Engineer: What surface does this binder cover? The target is a bacterial glycosyl transferase family 1 domain-containing protein, and the design is an 81-residue minibinder.

Target: MLVMPYKETQESSSAAVRYAISTNKPVVCTPISIFNDVCDIVHFSKDTSVQSIAQKIDELLENPKLLTAKDSTQREWIEVHDYREVSKRLQNIILNTQS

Starting design: NRLIARAEEKGEAARLAARRHGLTMTAYAFIEDPNDVDGADFVFSISRSPADAAPPPKSGPDMRVVEIIFDANGDVTEVIN

Computed backbone of the complex, before any changes:
């Protein structure tokens, strides 16, 4: 399990977030806007408090089905984001041939 | 060590939860500016042992990664630069 317990005022490091997702392990995040792009593939604490983050971790460790609930969606997300640039090039080709 | 203090502060929730479950915590500090460790971003790995932690991220020319290993009591046992 990975944990990114960031606060609202903290600037995100894309390196840290990309690393955490790339492991394909369960991820716990705080509910802040820097995680919007990954909101479907991570678990969120209720808020940024120590108690709420620890409580989410406890919940997942005590409930193995919840812990692994996002594994397949996370794997798909990783695969799609490797192909993002290819998809943009294909879309541009289609639009050019339609004109 | 200032980086250890930051890891303890940022990882308080993960360390508390890991202790309650008899687990270990490994902190990965991502450092873009070697003169500003206060700006490091952290990812915390909770696992049965340090050997079972998520694979460490690779350091690069623009990003240094420091690994800080906590035991099941929440005490630092190792720092890997």
């Amino acid at each position: 399990m990975l944990v990114m317990p960031y606060k609202e005022t903290q600037e995100s490091s894309s390196a840290a977030v990309r690393y955490a997702i790339s492991t394909n392990k369960p991820v716990v995040c705080t509910p802040i806007s820097i995680f919007n792009d990954v909101c479907d593939i991570v678990h969120f604490s209720k808020d940024t408090s120590v108690q709420s983050i620890a409580q989410k971790i406890d919940e997942l460790l005590e409930n193995p089905k919840l812990l692994t609930a996002k594994d397949s969606t996370q794997r798909e997300w990783i695969e799609v984001h490797d192909y993002r640039e290819v998809s943009k090039r294909l879309q541009n080709i289609i639009l050019n041939t339609q004109s | 060590n200032r980086l250890i203090a930051r890891a303890e502060e940022k990882g308080e929730a993960a360390r508390l939860a890991a202790r309650r479950h008899g687990l270990t915590m490994t902190a990965y500090a991502f450092i873009e500016d070697p003169n500003d460790v206060d700006g490091a971003d952290f990812v915390f790995s909770i696992s049965r042992s340090p050997a079972d932690a998520a694979p460490p991220p690779k350091s690069g020319p623009d990003m240094r990664v420091v690994e800080i290993i906590f035991d099941a009591n929440g005490d630092v046992t190792e720092v890997i630069n």

Analyst: It covers a strand edge and the helices on either side. The binder's second strand pairs with the backbone of target M1 and V3, its first helix lies along target V50 to E62, and its first strand meets target A15, A16 and Y19. All structures here, and all verdicts on binding, are computed rather than measured. Each round changes binder residues in the working design, the best one so far.

Engineer: How does S45A, in the second strand, fare?

Analyst: It is predicted to bind about as well as the start. Serine and alanine both just graze target M1 and L2, so the hydroxyl seems to contribute little. A tie leaves the working design unchanged.

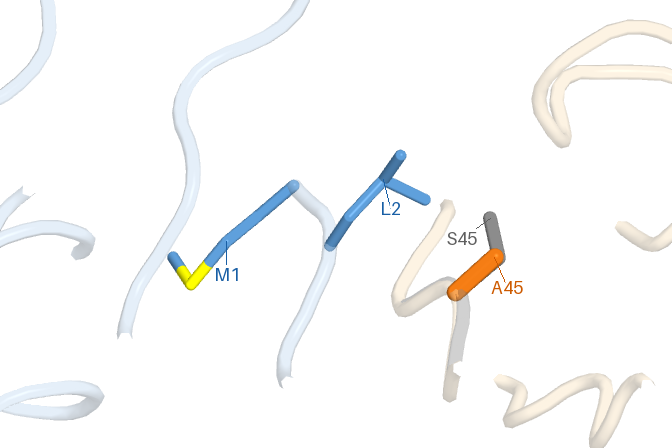
S45A beside target M1 and L2, with the old side chain gray, the new one orange and target residues blue. Throughout, dashed lines are the polar contacts of just the one model drawn; the text follows the consensus of the predictions, so the two can differ.

Engineer: What about R20E, in the first helix?

Analyst: The two designs are level in silico, so R20 stays. Its salt bridge with target D58 gives way to two negative charges close together. That would usually be unfavorable, which suggests this bridge carries little weight.

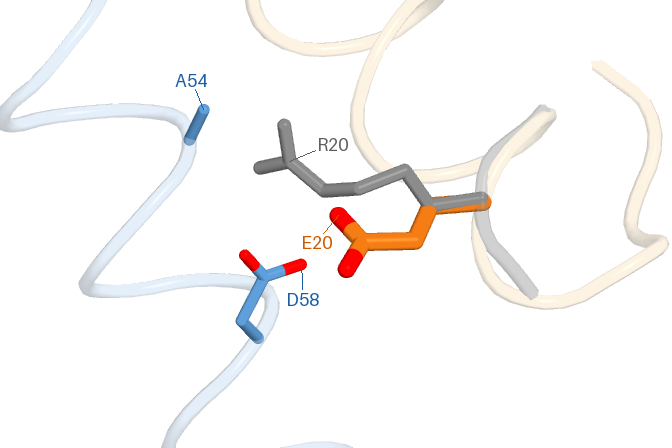
R20E with target A54 and D58.

Engineer: And F30E/E32K, in the first strand and a nearby loop?

Analyst: Predicted binding hardly moves, and neither is kept. F30 rests against target A15, A16 and Y19, whereas glutamate only brushes A16. Position 32 skims target S13 with either charge. The ring appears dispensable, though one substitution could be masking the other.

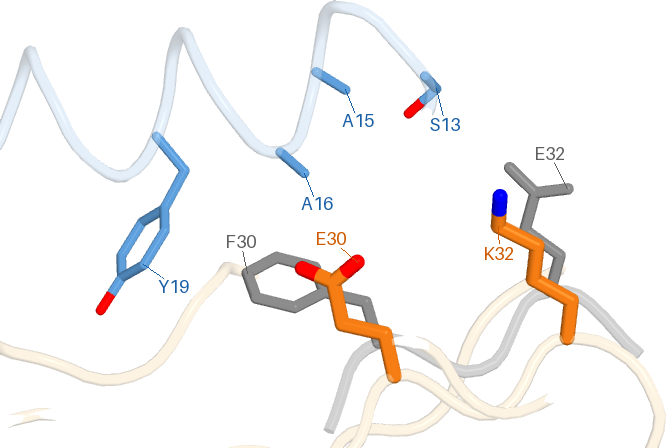
F30E/E32K with target S13, A15, A16 and Y19.

Engineer: What does K10F/H21F do in the first helix?

Analyst: It ties in silico and is set aside. F10 gains packing against target Q10. F21 loses the histidine's hydrogen bond to target D58 but lies against D58, L61 and E62, and binder R20 gains a salt bridge to target E62. The new contacts may offset the lost bond.

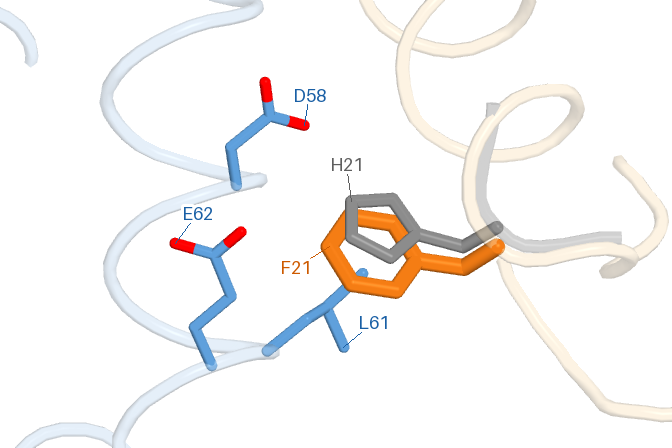
H21F with target D58, L61 and E62.

Engineer: How about L16F/D41N, in the first helix and the loop before the second strand?

Analyst: No real change in binding is predicted, so the start remains the working design. Position 16 goes from no stable contact to grazing target A54. N41 gives up the aspartate's hydrogen bond to the backbone of target S13 and sits against E11 and S13, so that bond looks replaceable.

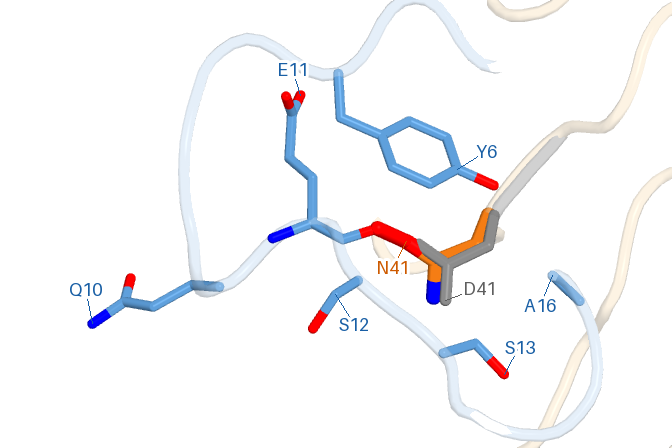
D41N with target Y6, Q10, E11, S12 and S13.

Engineer: And E12K/F42T, in the first helix and second strand?

Analyst: This pair matches the working design in silico and is not adopted. Glutamate and lysine both lean on target V50, plausibly through their carbon stems. Position 42 hydrogen-bonds to target Y6 through its backbone, which threonine also supplies.

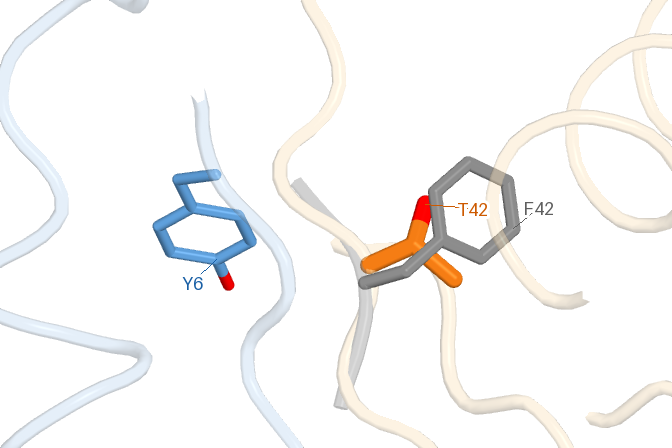
F42T with target Y6.

Engineer: What comes of A17V/F44A/I46L/M63A?

Analyst: It underperforms in silico and is dropped. In the helix, V17 still meets target A54 and I57. In the second strand, positions 44 and 46 keep their backbone bonds and L46 still reaches target I57, but A44 loses the ring's packing against target P5. Loop residue 63 loses its faint touch on target S13 and A15. Thinner packing may be the cost, but no single substitution can be blamed.

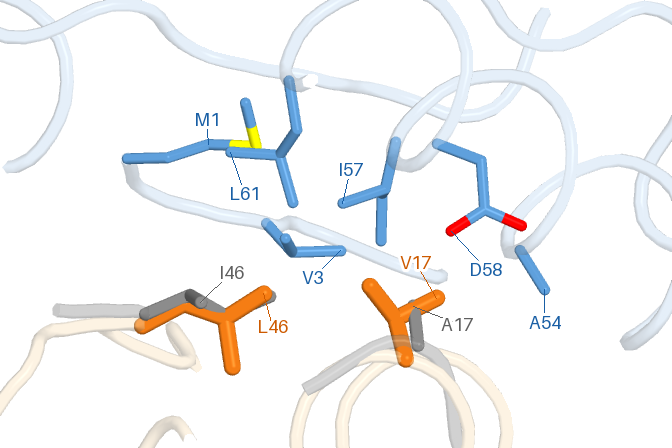
A17V/I46L with target M1, V3, A54 and I57.

Engineer: How does L16F/V43Y turn out?

Analyst: It is predicted to bind worse, so neither is retained. F16 makes no lasting contact. In the second strand, V43 nestles among target L2, M4, A16 and Y19. Tyrosine trades A16 for A20, while binder Y28 comes off target Y19 and binder F30 off target A15. Since L16F was in an earlier tie, the likelier cause is a ring too bulky for the valine's site.

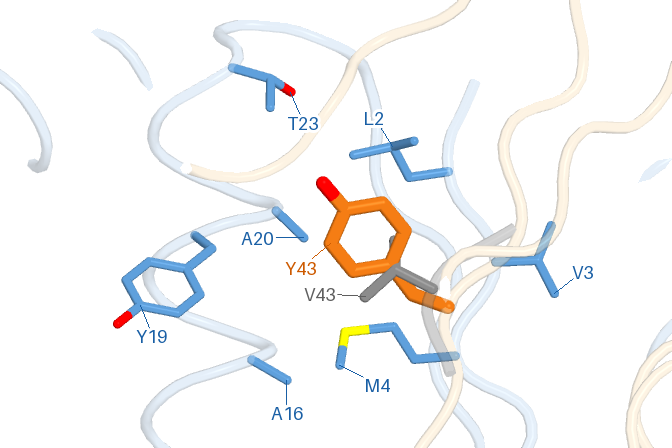
V43Y with target L2, M4, A16, Y19 and A20.

Engineer: What about F42Y/F44V, in the same strand?

Analyst: The computed result is a draw, and both phenylalanines stay. The backbone bonds to target Y6 and V3 survive. V44 loses target P5, but binder K10 now packs there. Losing the ring at 44 is therefore tolerable, at least in this setting.

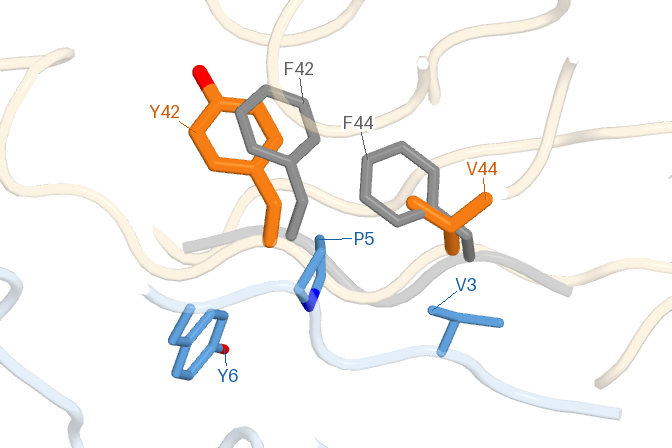
F42Y/F44V with target V3, P5 and Y6.

Engineer: And R20Y?

Analyst: Binding is predicted to stay much the same, and the substitution is not kept. Tyrosine only skims target D58, so again the salt bridge goes without evident cost.

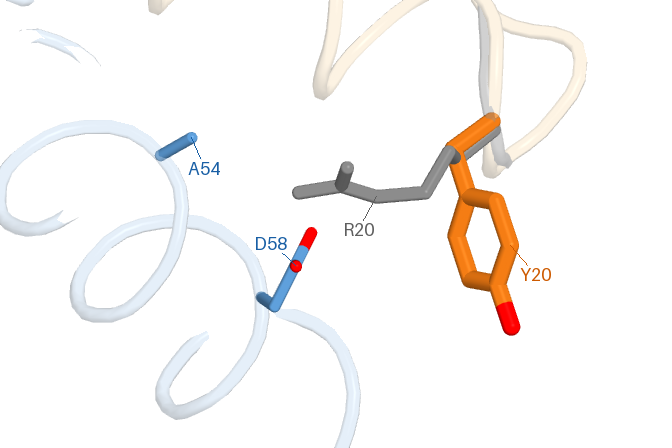
R20Y with target A54 and D58.

Engineer: What happens with D41P/G60T, both in loops?

Analyst: The pair outperforms in silico and enters the working design. Proline gives up the hydrogen bond to target S13 and lies along E11, S12 and S13. Its rigid ring may steady the approach to the second strand. Position 60 has no stable target contact before or after, but threonine could affect its own loop, so the credit cannot be divided.

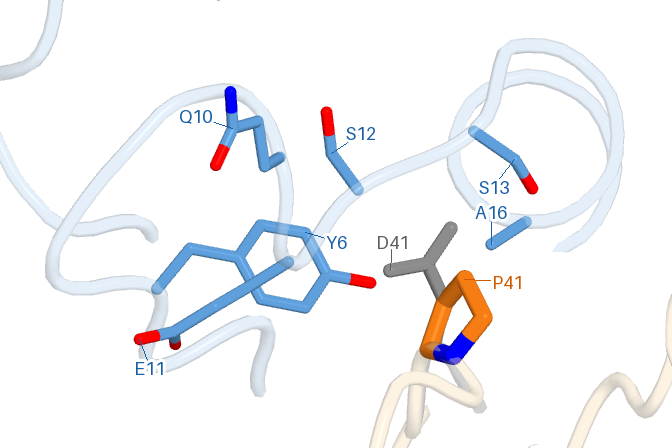
D41P with target Y6, E11, S12 and S13.

Engineer: How does F30M do on that background?

Analyst: It is predicted to bind better and is carried forward. Methionine keeps target A15 and A16 but lets go of Y19, and binder P41 loses target E11. The contacts alone do not explain the gain. Perhaps a flexible nonpolar chain fits over the two small alanines more comfortably than a rigid ring.

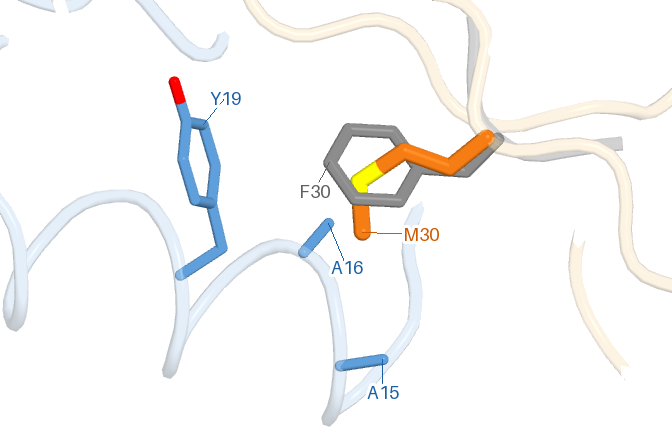
F30M with target A15, A16 and Y19.

Engineer: And the loop substitutions A54P/A72R?

Analyst: They make no appreciable difference in silico and are left out. Binder A54 touches target L2, T23 and K25, and proline keeps L2 and T23. Position 72 does not engage the target as either residue.

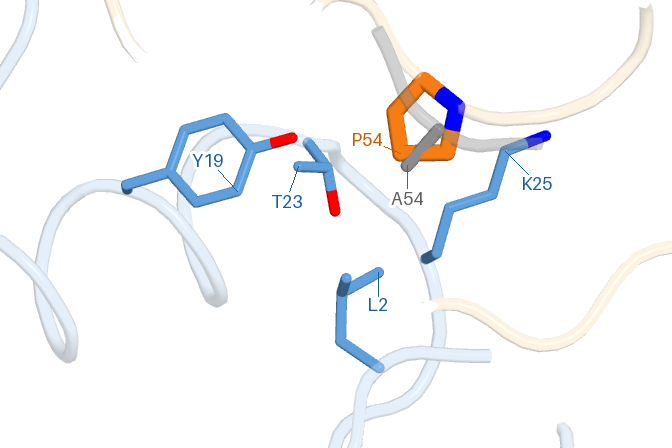
A54P with target L2, Y19, T23 and K25.

Engineer: What is the verdict on A17F/P41R/F42A/S45Q?

Analyst: It underperforms by a wide margin in silico and is discarded. F17 leaves target A54 and lies on I57, D58 and L61, while binder A14 loses target V3 and binder H21 loses its bond to target D58. R41 hydrogen-bonds to target S13, A42 keeps its backbone bond, and Q45 meets target L2. A large ring at 17 may displace the helix, though the other substitutions, including the loss of proline, could contribute.

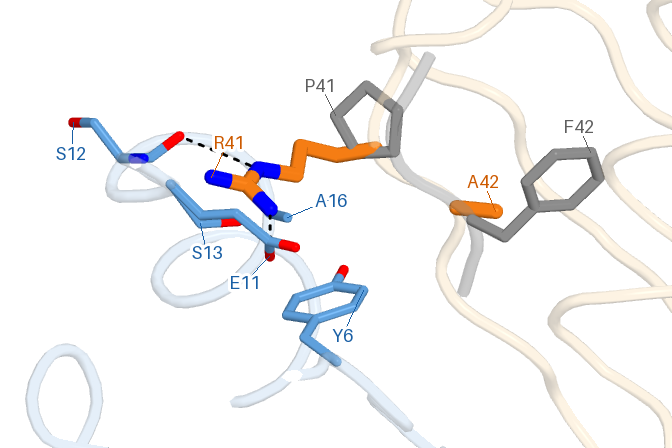
P41R/F42A with target Y6, E11, S12 and S13.

Engineer: What about A14Y alone, in the first helix?

Analyst: Predicted binding is worse, so A14 stays. Alanine sits against target V3, whereas tyrosine spreads over P5, V50, I53 and I57. Meanwhile binder E12 and A13 lose target V50, and binder K10 loses a salt bridge it has with target E11 in the working design. The ring seems to win its contacts by wedging its neighbors away.

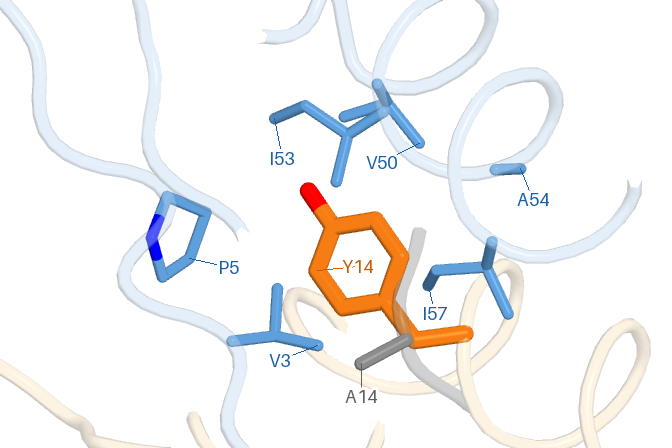
A14Y with target V3, P5, V50, I53 and I57.

Engineer: How does Y28F/P41N/I46Y/A54M compare?

Analyst: It is predicted to bind far worse, and none of it is kept. F28, in the first strand, still meets target Y19. N41 only brushes the target loop where proline rested on S12, and M54 loses target L2. Y46 keeps its backbone bond and target I57 and adds packing on M1 and V3, but binder A14 loses target V3 and binder A17 loses target A54. Crowding at 46 and a looser loop at 41 are plausible causes, neither isolated.

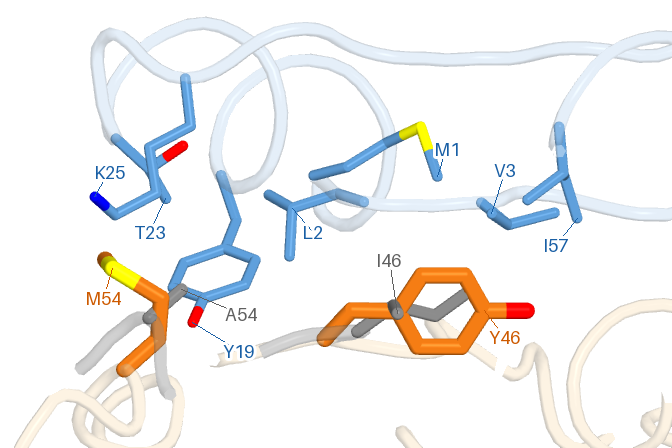
I46Y/A54M with target M1, L2, V3, T23, K25 and I57.

Engineer: And K10Q/A17V/P41D/S45D?

Analyst: It comes out even in silico, leaving the working design as it is. Q10 in the binder loses the salt bridge to target E11, while D45 forms one with target K25. D41 hydrogen-bonds to target Q10 and S13, and V17 adds target D58 to its packing. Gains may balance losses, and proline at 41 is evidently not essential here.

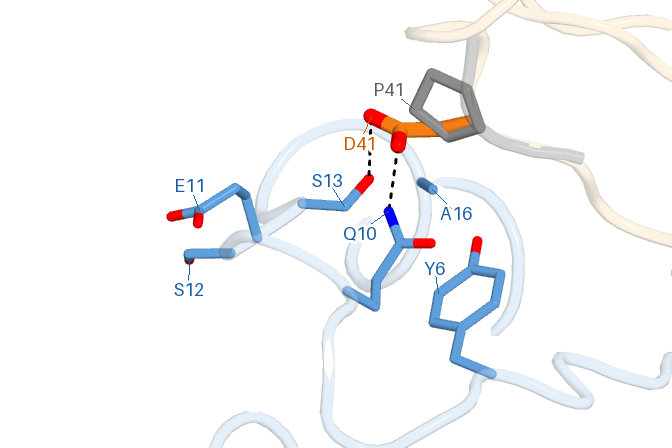
P41D with target Q10, E11, S12 and S13.

Engineer: What does S45A/D52M/D62G/A72R give?

Analyst: This set outperforms in silico and becomes the working design. The contacts do not say why. A45 grazes target M1 and L2 as serine did, M52 loses a faint touch on target K25, and loop positions 62 and 72 stay unengaged. S45A and A72R each appeared in a tie, which hints at the removal of the two loop aspartates or the shift in overall charge.

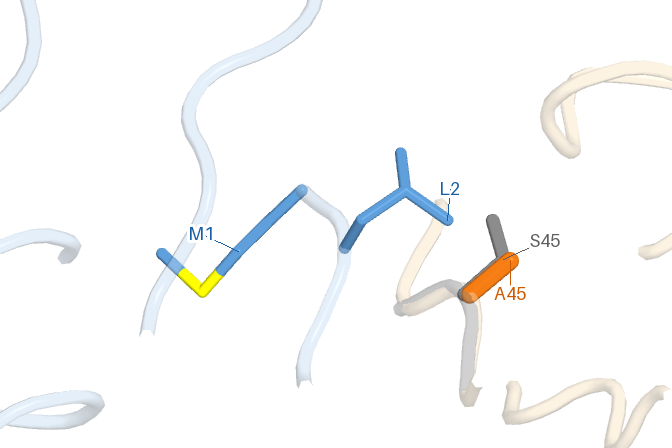
S45A with target M1 and L2.

Engineer: How about H21S/V43M/A45S/G62R?

Analyst: Far worse binding is predicted, and the set is rejected. S21 loses the hydrogen bond to target D58 and the packing on E62, and scarcely reaches L61. M43 loses target M4 and A16 while gaining A20, and binder Y28 and M30 come off target Y19 and A15, echoing V43Y. Contacts at 45 and 62 are unchanged. Positions 21 and 43 are the likely culprits, in unknown proportion.

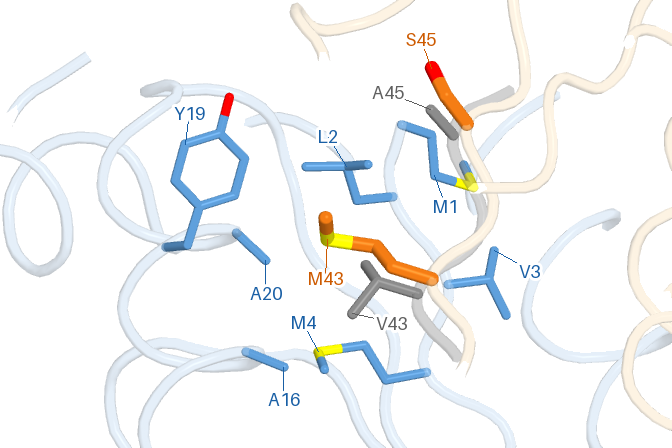
V43M/A45S with target M1, L2, M4, A16, Y19 and A20.

Engineer: Which design is best overall?

Analyst: The one carrying F30M/D41P/S45A/D52M/G60T/D62G/A72R. It is predicted to bind far better than the start, and its interface is modelled with confidence.

Final design: NRLIARAEEKGEAARLAARRHGLTMTAYAMIEDPNDVDGAPFVFAISRSPAMAAPPPKSTPGMRVVEIIFDRNGDVTEVIN

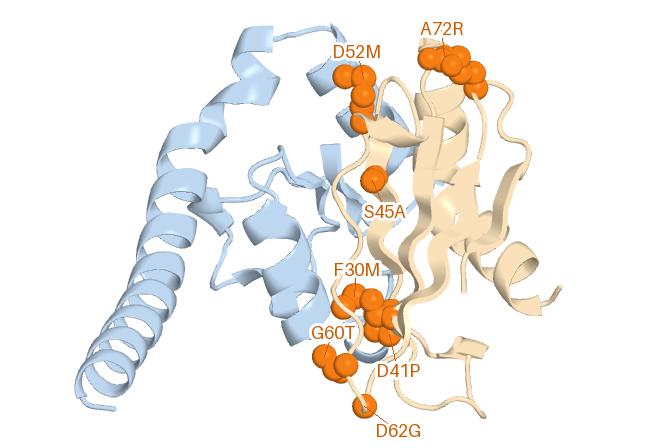
The whole final complex, with the target pale blue, the binder pale orange and side chains that differ from the start as orange spheres.

Engineer: So what does this target want from a binder?

Analyst: The predictions favor a strand whose backbone bonds to target Y6, V3 and M1 through binder positions 42, 44 and 46. Side chains at 42 and 44 have some freedom. Position 43 does best as a compact valine among target L2, M4, A16 and Y19, and isoleucine suits 46, against target I57.

Along the binder helix, they favor alanine at 14, a small residue at 17, and a ring at 21 that reaches target D58, L61 and E62. The salt bridge from binder R20 appears optional. Methionine at 30, over target A15 and A16, is the only gain traced to a single substitution, while proline at 41 and less acidic loops are favored as parts of combinations.

The main thing to avoid is bulk where the fit is already close. Tyrosine at 14 underperforms in silico alone, as do combinations with large residues at 17, 43 or 46, one of which also shrinks 21 to serine. A larger side chain there can gain contacts of its own while its neighbors lose theirs.